The target is acyl-coenzyme A thioesterase 13 from Poaceae.

Target sequence: MADSPELARARGVLSVSADDHARVGALSSAASLSPATTHLSPSFFEGFALRGIRVLRLHPGFIHCSYTVPPGLTDSTTGCLAAGAVVALVDEIGSAASISQGQNLKVSVDMSVAFPDLSQARPGDRLSITARALGHKGAYSGTHVLFTNAATGNVVAEGRHSLFGNMKKSPPKPAATTHRSNL

Starting minibinder: MVILLERETKTIKEPGLEATIIEEIFKLPDGKTLRKINIRFFYKDEEARDEFAESGYYFNIVFLVYLPINLN

Structure prediction before any mutation:
């Protein structure tokens, strides 16, 4: 069954372009990263965090993904998935769940992320990620994302996210430009 | 009993955006620890908010605070 326009947009949020894949690959090979390098491609961090994600089920307001922890996204102190990667995934996957219910682009106003056990998210571990749109009221949307280790069922992390956007009007223009010139 | 072991507050300021990040580590009754991160975003006005939504720049700022970049 083909996706509706809303579901197709939600899948697009979780997609990484070939160009962004190449940029992530190039920066991954660099001996060091600098502020100039890291802010040259705004989609870099989205593409970086989303490496290894696969959408398993997608319904309006609900997304279930499989995620293999990439070796490049670990905290060197713990050897576990970095907290920043989890925050990025809460944002991206939660936003995709909101978009799957026809919501417009929105910005973050509040995030609350808890990390019960990051030791269950080491490179190569497979995570089950479920995101739900919890409700929409005017410009407000609320989402929740849950991360579990697929082998053990243990909760790795979970995040609550509040988003706010403009009230619905005629769309300005479809997919005009997503180029992000700076960080 | 839940005991607060550590609380750290960071503020990230950019033109048109301020993000307040509160990180807490708790000791739980079973002896384990729980880490929490709370982030609140404040936009100067509606124009700044829409500009950040289009660019996604605010996300990169927060992401970089908590991602030690070692891409080996």
């Amino acid at each position: 069954m083909a996706d509706s326009p809303e579901l197709a947009r939600a899948r697009g949020v979780l997609s990484v372009s070939a160009d962004d894949h190449a940029r992530v690959g190039a920066l991954s090979s660099a001996a060091s990263l600098s502020p100039a390098t890291t802010h040259l491609s705004p989609s870099f961090f989205e593409g970086f965090a989303l490496r290894g994600i696969r959408v398993l089920r997608l319904h309006p307001g609900f997304i279930h993904c499989s995620y293999t922890v990439p070796p490049g996204l670990t905290d060197s102190t713990t050897g576990c998935l970095a907290a920043g990667a989890v925050v990025a995934l809460v944002d991206e996957i939660g936003s995709a769940a909101s978009i799957s219910q026809g919501q417009n682009l929105k910005v973050s106003v509040d995030m609350s992320v808890a990390f019960p056990d990051l030791s269950q998210a080491r490179p190569g571990d497979r995570l089950s990620i479920t995101a739900r749109a919890l409700g929409h009221k005017g410009a407000y949307s609320g989402t929740h994302v849950l991360f579990t280790n697929a082998a053990t069922g243990n909760v790795v992390a979970e995040g609550r996210h509040s988003l706010f956007g403009n009230m619905k009007k005629s769309p300005p223009k479809p997919a005009a430009t997503t180029h992000r010139s700076n960080l | 009993m839940v005991i607060l072991l550590e609380r750290e507050t960071k503020t990230i300021k950019e033109p048109g955006l301020e993000a307040t990040i509160i990180e807490e580590i708790f000791k739980l009754p079973d002896g384990k620890t729980l880490r929490k991160i709370n982030i609140r975003f404040f936009y100067k006005d509606e124009e700044a908010r829409d500009e950040f939504a289009e660019s996604g720049y605010y996300f990169n700022i927060v992401f970089l605070v908590y991602l030690p970049i070692n891409l080996n």

All structures and binding outcomes described here are computed predictions, not measurements.

## Variant 1: positions 37, 39, 43 and 67

The variant with I to V at positions 37 and 39, Y to H at 43 and L to V at 67 is predicted to lose much of its affinity. In the binder's third strand, V37 and V39 keep their backbone hydrogen bonds to target V113 and M111, but V39 no longer rests against M111, and H43 loses the tyrosine's hold on target V107 and S108. In the second helix, residue 67 trades target F48 and L73 for A82 and G84. Backbone pairing apparently needs side-chain support.

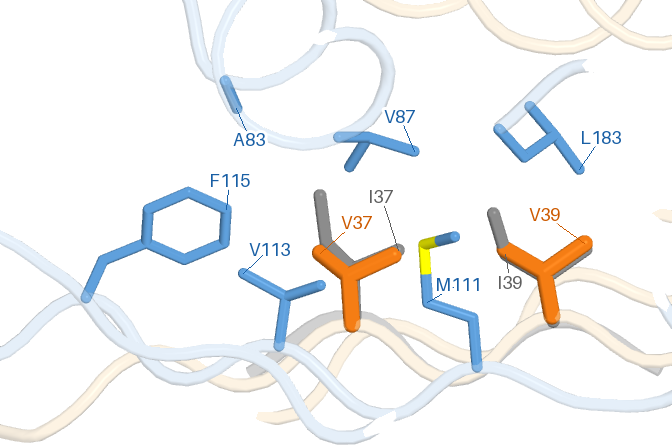
I to V at positions 37 and 39, with old side chains gray, new ones orange, and target residues including M111, V113 and F115 blue. Here and below, any dashes link polar atoms that lie close in one sampled model; a bond that most other predictions lack is treated as absent in the text.

## Variant 2: positions 39, 59 and 64

Together, I to L at position 39, F to D at 59 and L to H at 64 are a predicted loss for binding. In the second helix, F59 lies against target E46, A88 and D91; aspartate gives up that packing and brings a negative charge near E46, which probably repels it. Binder H64 also leaves target F45, and binder F41 loses target M111, although L39 adds target V87.

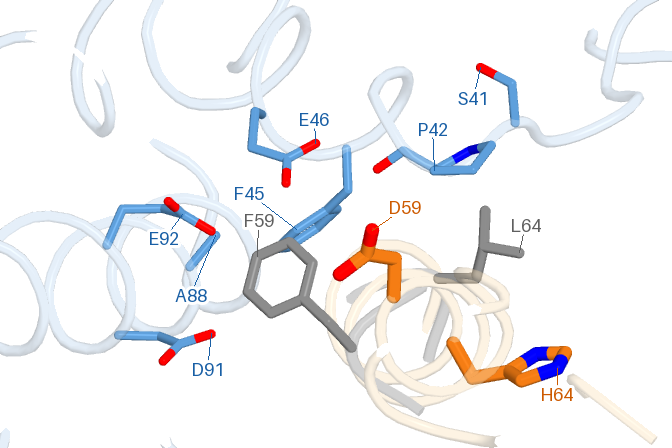
F to D at position 59 and L to H at 64, near target F45, E46 and D91.

## Variant 3: positions 37, 43, 46 and 59

The variant carrying I to M at position 37, Y to T at 43, E to N at 46 and F to Y at 59 shows poorer predicted binding. Binder M37 keeps its partners, and residue 46 has none before or after. T43 forfeits target V107 and S108, while Y59, in a shifted pose, exchanges target A88 and D91 for F45. Binder F41 again parts from target M111.

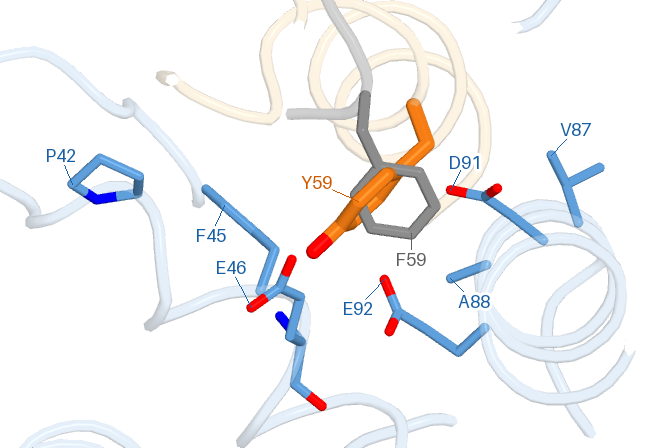
F to Y at position 59, with target F45, E46, A88 and D91.

## Variant 4: positions 34, 35 and 63

With L to Y at position 34, R to F at 35 and F to E at 63, computed binding comes out far weaker than the parent's. Both strand positions keep their contacts. In the second helix, F63 fills a nonpolar patch of target F45, F48, A49, G84 and A88, whereas glutamate reaches only F45. A charge on that surface is a likely cost, as is the lost salt bridge between binder R40 and target D110.

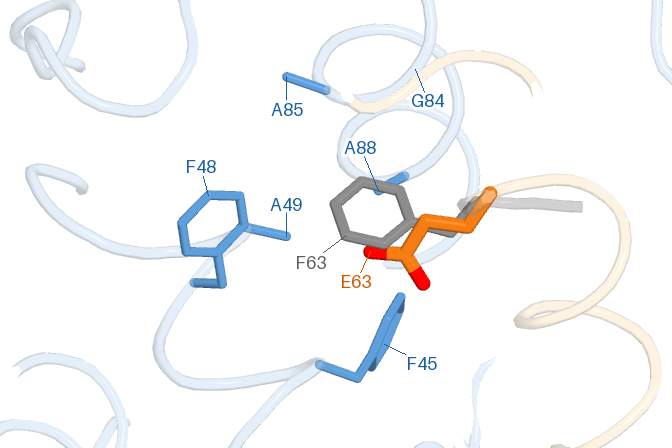
F to E at position 63, among target F45, F48, A49 and A88.

## Variant 5: positions 49, 64, 66 and 68

The binder with R to G at position 49, L to I at 64, Y to T at 66 and P to Y at 68 is expected to keep its affinity. In the first helix, G49 loses target F164 and only grazes V107. The pose shifts: I64 leaves target F45, T66 moves from target A83 and G84 to F45, G84, V87 and A88, and Y68 meets target P35 instead of D75. Gains may offset losses.

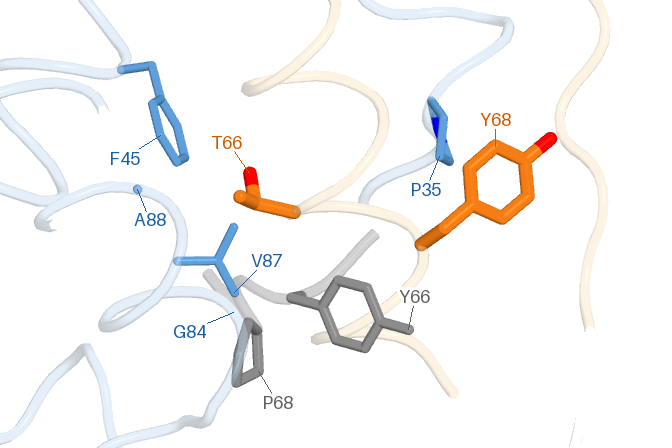
Y to T at position 66 and P to Y at 68, with the old binder laid onto the new pose near target P35, F45 and V87.

## Variant 6: positions 35, 43, 50 and 68

As modelled, R to Y at position 35, Y to H at 43, D to T at 50 and P to Y at 68 make little difference to binding. Y35 adds target A83, while T50 and Y68 give up target N166 and D75, respectively. Unlike in variant 1, H43 preserves the contacts with target V107 and S108, so histidine can evidently stand in for tyrosine in some settings.

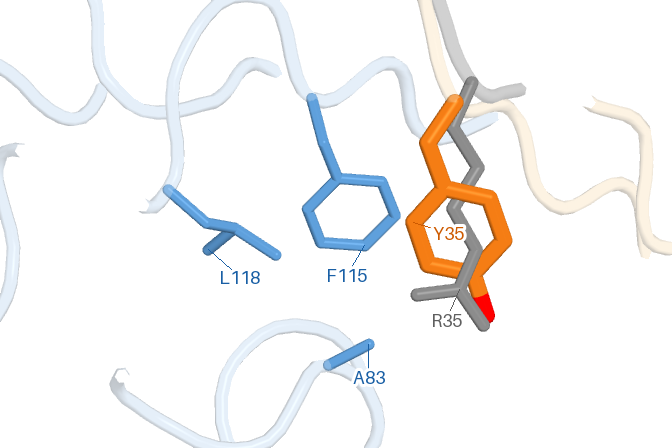
R to Y at position 35, beside target A83, F115 and L118.

## Variant 7: positions 53, 63 and 66

The variant with A to L at position 53, F to Y at 63 and Y to F at 66 shows essentially unchanged predicted binding. In the first helix, L53 extends beyond target V107 to L105 and K106. In a shifted pose, Y63 hydrogen-bonds to target D91 but leaves F48, A49 and G84, and F66 lacks the backbone hydrogen bond to target G84. These changes may cancel.

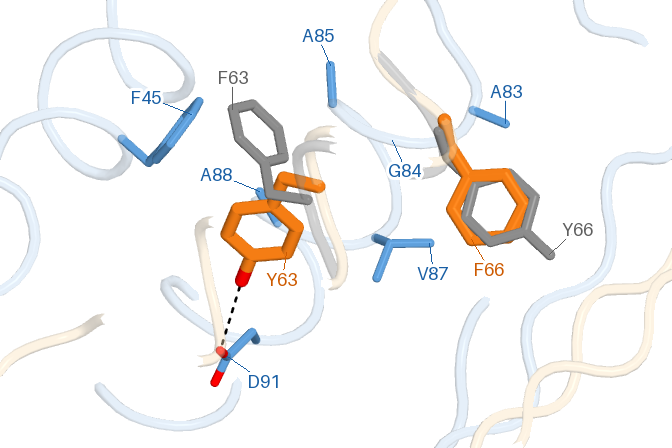
F to Y at position 63 and Y to F at 66, with target F45, G84 and D91.

## Variant 8: positions 35, 59 and 60

With R to E at position 35, F to K at 59 and N to D at 60, predicted binding is about equal to the parent's. E35 retains its backbone hydrogen bond and packing with target F115 despite the reversed charge. K59 forms a salt bridge with target D91, but D60 only brushes target F45 and its neighbours, and the shifted pose takes binder F63 and L67 off target F48.

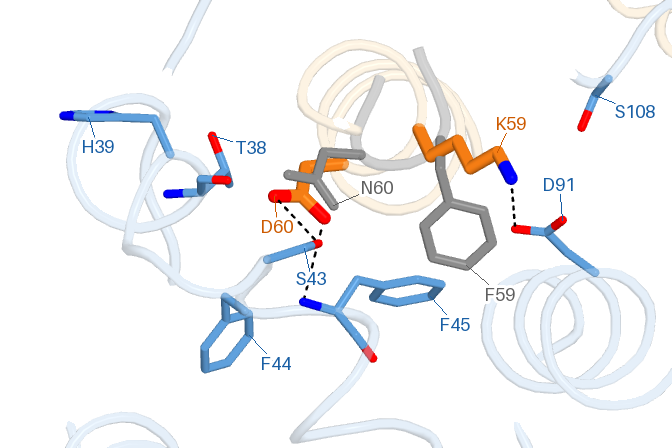
F to K at position 59 and N to D at 60, near target T38, F45 and D91.

## Variant 9: positions 59, 67 and 71

The binder bearing F to N at position 59, L to S at 67 and L to I at 71 keeps its predicted affinity. N59 replaces aromatic packing with a hydrogen bond to target D91. S67 leaves target F48 and L73, and I71, in the terminal loop, leaves target L33 and F48. The two leucines' contacts appear dispensable, or are compensated here.

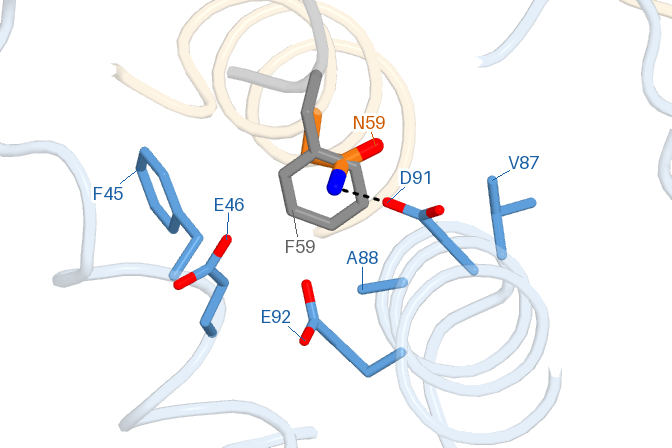
F to N at position 59, with target E46, D91 and E92.

## Variant 10: positions 23, 57, 59 and 60

In the prediction, E to I at position 23, Y to A at 57, F to R at 59 and N to G at 60 are neutral for binding. R59 forms salt bridges with target E46, D91 and E92, a good chemical match. Losses may mask any benefit: G60 leaves target F45, and binder F63 and L67 leave target F48. Residue 57 moves from target L183 to H39, and residue 23 stays off the interface.

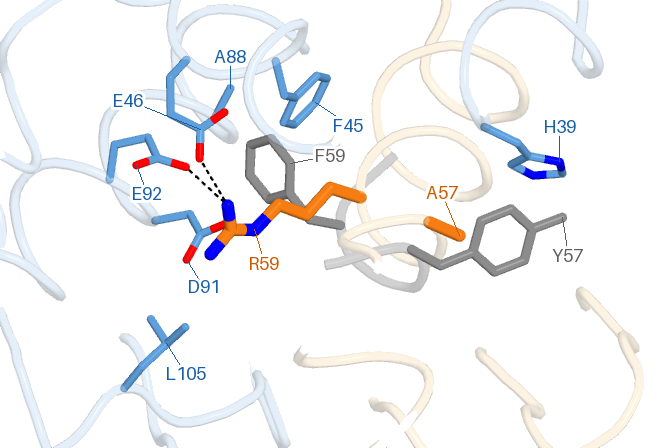
F to R at position 59 and Y to A at 57, with target H39, E46, D91 and E92.

## Variant 11: positions 35, 60 and 71

The variant combining R to E at position 35, N to D at 60 and L to F at 71 shows much the same computed binding. E35 again holds target F115, and D60 merely skims target F45. The larger F71 keeps target L33 and F48 and adds S28, while binder F63 loses target F48.

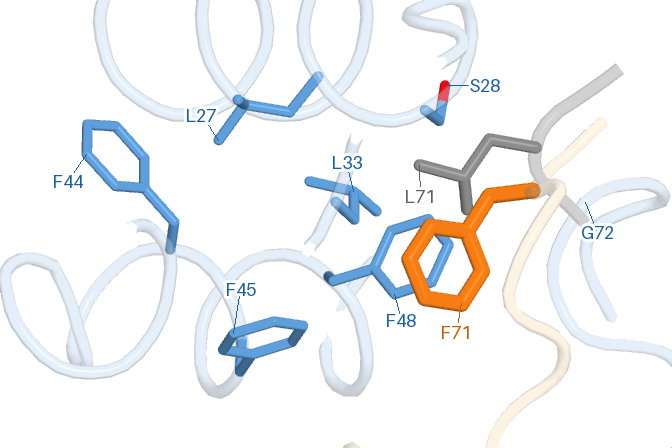
L to F at position 71, beside target S28, L33 and F48.

## Variant 12: positions 34, 39, 43 and 57

With L to P at position 34, I to T at 39, Y to I at 43 and Y to F at 57, modelled binding is far weaker than the parent's. The original residues touch target P116, M111, V107 and L183, respectively, but the variant cannot be placed reliably, so its contacts are unknown. Proline lacks a backbone NH and may distort the third strand, while threonine brings a polar group to a nonpolar site.

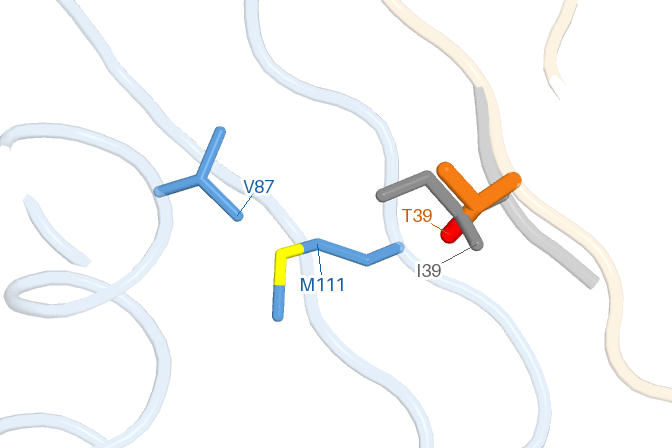
I to T at position 39, with target V87 and M111.

## Variant 13: positions 35, 36 and 66

The binder with R to A at position 35, K to F at 36 and Y to M at 66 is predicted to lose a great deal of affinity. In the parent, R35 and K36 lie against target F115 and A114, and Y66 engages target A83 and G84. No dependable placement emerges for the variant, so contacts cannot explain the loss.

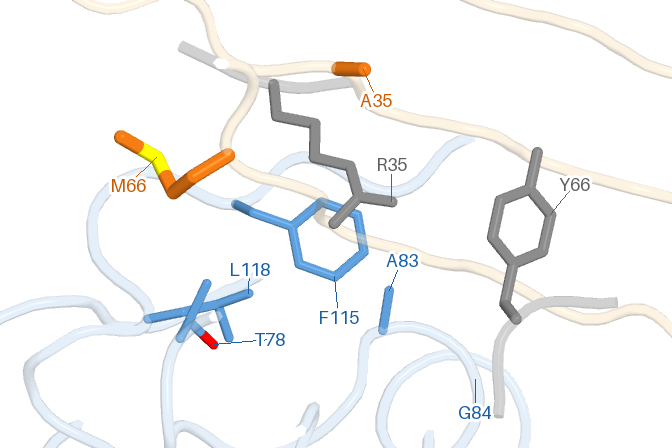
R to A at position 35 and Y to M at 66, laid onto the parent's pose near target A83, G84 and F115.

## Variant 14: positions 34, 53 and 57

Taken together, L to S at position 34, A to V at 53 and Y to L at 57 are a computed loss for binding. V53 adds target L105, but S34 releases target P116 and L57 releases target L183. Binder F41 also loses target M111. Since variant 10 tolerates alanine at 57, the smaller, polar residue at 34 is a likelier cause than the missing tyrosine.

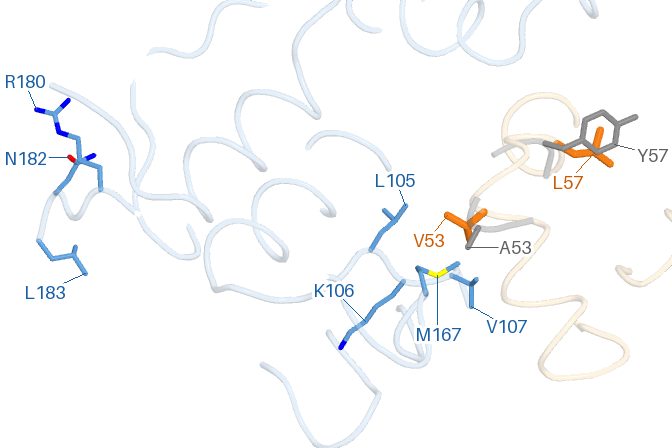
A to V at position 53 and Y to L at 57, near target L105, V107 and L183.

## Variant 15: positions 41, 57, 68 and 71

The variant with F to W at position 41, Y to A at 57, P to A at 68 and L to S at 71 shows better predicted binding. It becomes the parent, with all four mutations carried forward. In the third strand, W41 keeps the backbone hydrogen bond to target V109, and its broader ring covers D110 as well as S108, V109 and M111.

The other mutated residues lose their contacts with target L183, D75, L33 and F48. The pose shifts, bringing binder I39 to target V87 and binder V62 to target F45. Tryptophan is a plausible source of the gain, although no variant isolates it.

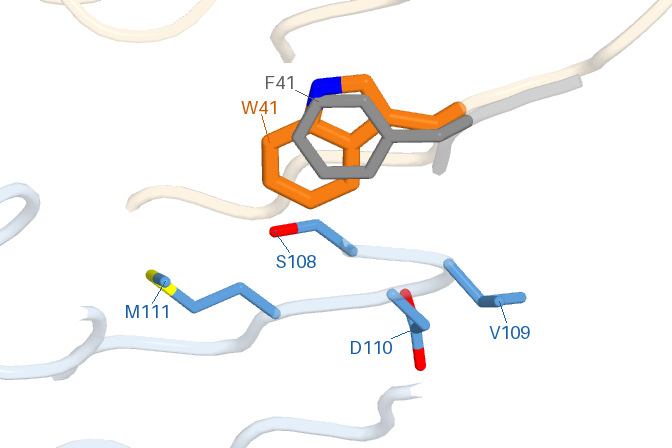
F to W at position 41, against target S108, V109, D110 and M111.

## Variant 16: positions 43, 54 and 63

With Y to R at position 43, E to D at 54 and F to Y at 63, predicted binding is weaker than the new parent's. R43 keeps target V107 and S108, but the pose shifts and binder R49 leaves target V107 and F164, perhaps because the two arginines repel. The parent's F63 now sits against target L33, T38 and F45, and tyrosine loses T38. D54 hardly reaches the target.

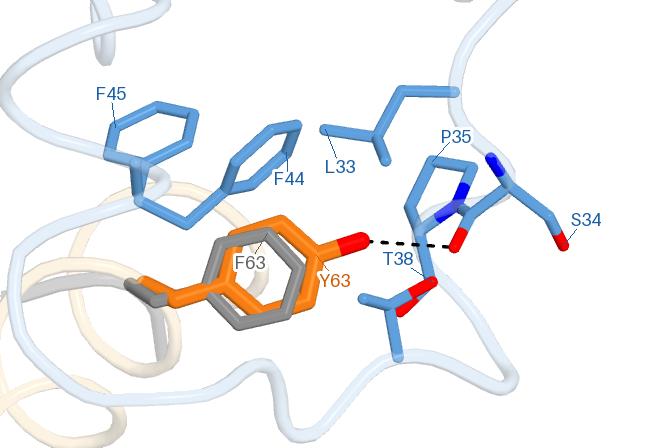
F to Y at position 63, with target L33, T38 and F45.

## Variant 17: positions 35, 53 and 59

The binder with R to L at position 35, A to L at 53 and F to R at 59 is predicted to gain affinity, and all three mutations pass into the parent. L35 maintains the contacts with target F115. Where A53 only grazes target V107, leucine settles against L105, K106, V107, G165 and N166. R59 keeps target P42 and E46 and adds a salt bridge to the latter.

L53 and R59 each appear in an earlier neutral variant, so any benefit from them seems to depend on the pose or on accompanying mutations.

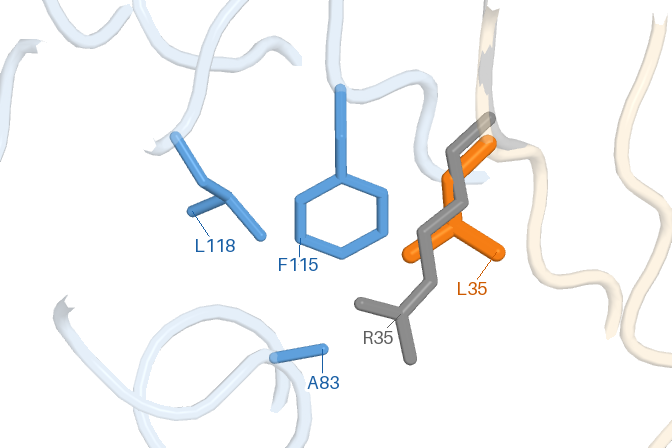
R to L at position 35, beside target A83, F115 and L118.

## Variant 18: positions 32, 62 and 63

As computed, K to T at position 32, V to N at 62 and F to Y at 63 leave binding about where it is, and the parent is retained. Residue 32 makes no lasting contact in either form. N62 keeps target F45 and exchanges packing against A88 for a hydrogen bond to D91, while Y63 trades target L33 for F44. The exchanges appear roughly even.

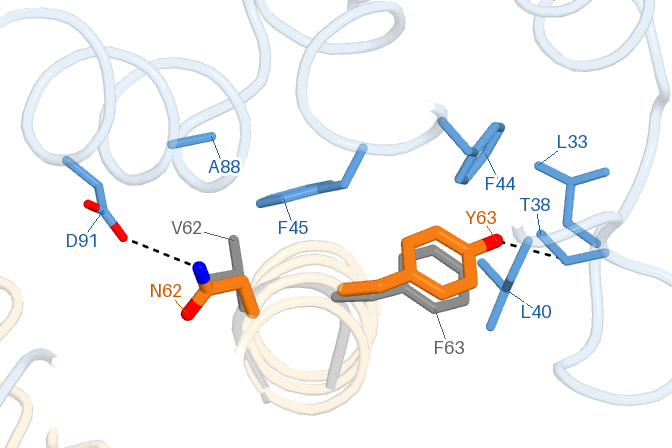
F to Y at position 63 and V to N at 62, near target F44, F45 and D91.

## What the target asks of a binder

The best design is variant 17, predicted to bind far better than the start, with a confidently modelled interface. It carries R to L at position 35, F to W at 41, A to L at 53, Y to A at 57, F to R at 59, P to A at 68 and L to S at 71.

Final sequence: MVILLERETKTIKEPGLEATIIEEIFKLPDGKTLLKINIRWFYKDEEARDEFLESGAYRNIVFLVYLAINSN

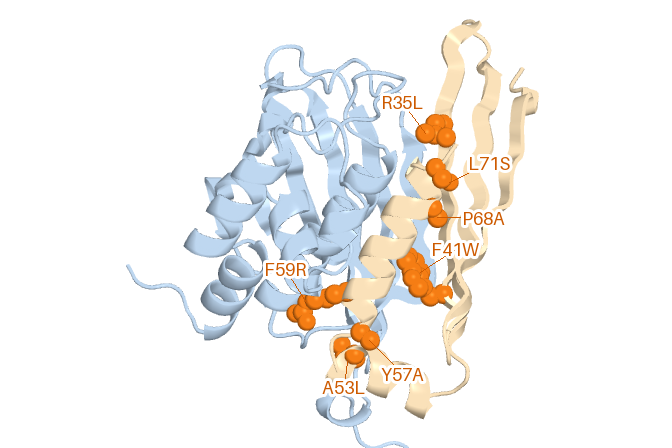
The final complex, with the target pale blue, the binder pale orange and side chains that differ from the start as orange spheres.

The predictions favor a binder strand paired through its backbone with target V109, M111, V113 and F115, and supported by substantial side chains. These are leucine at 34, isoleucines at 37 and 39, tryptophan at 41 and an aromatic residue at 43 against target V107. Binder N38 and R40 supply polar partners for target S112 and D110, while position 35 accepts varied long side chains.

On the helices, the favored combination is leucine at 53 against target L105 to V107, arginine at 59 beside the acidic target E46, and an aromatic ring at 63 on target F45. Binder positions 57, 68 and 71 can be small.

The changes to avoid, each seen only alongside other mutations, are negative charge at 59 or 63, proline or serine at 34, and smaller side chains at 39 or 43 that let go of the target strand.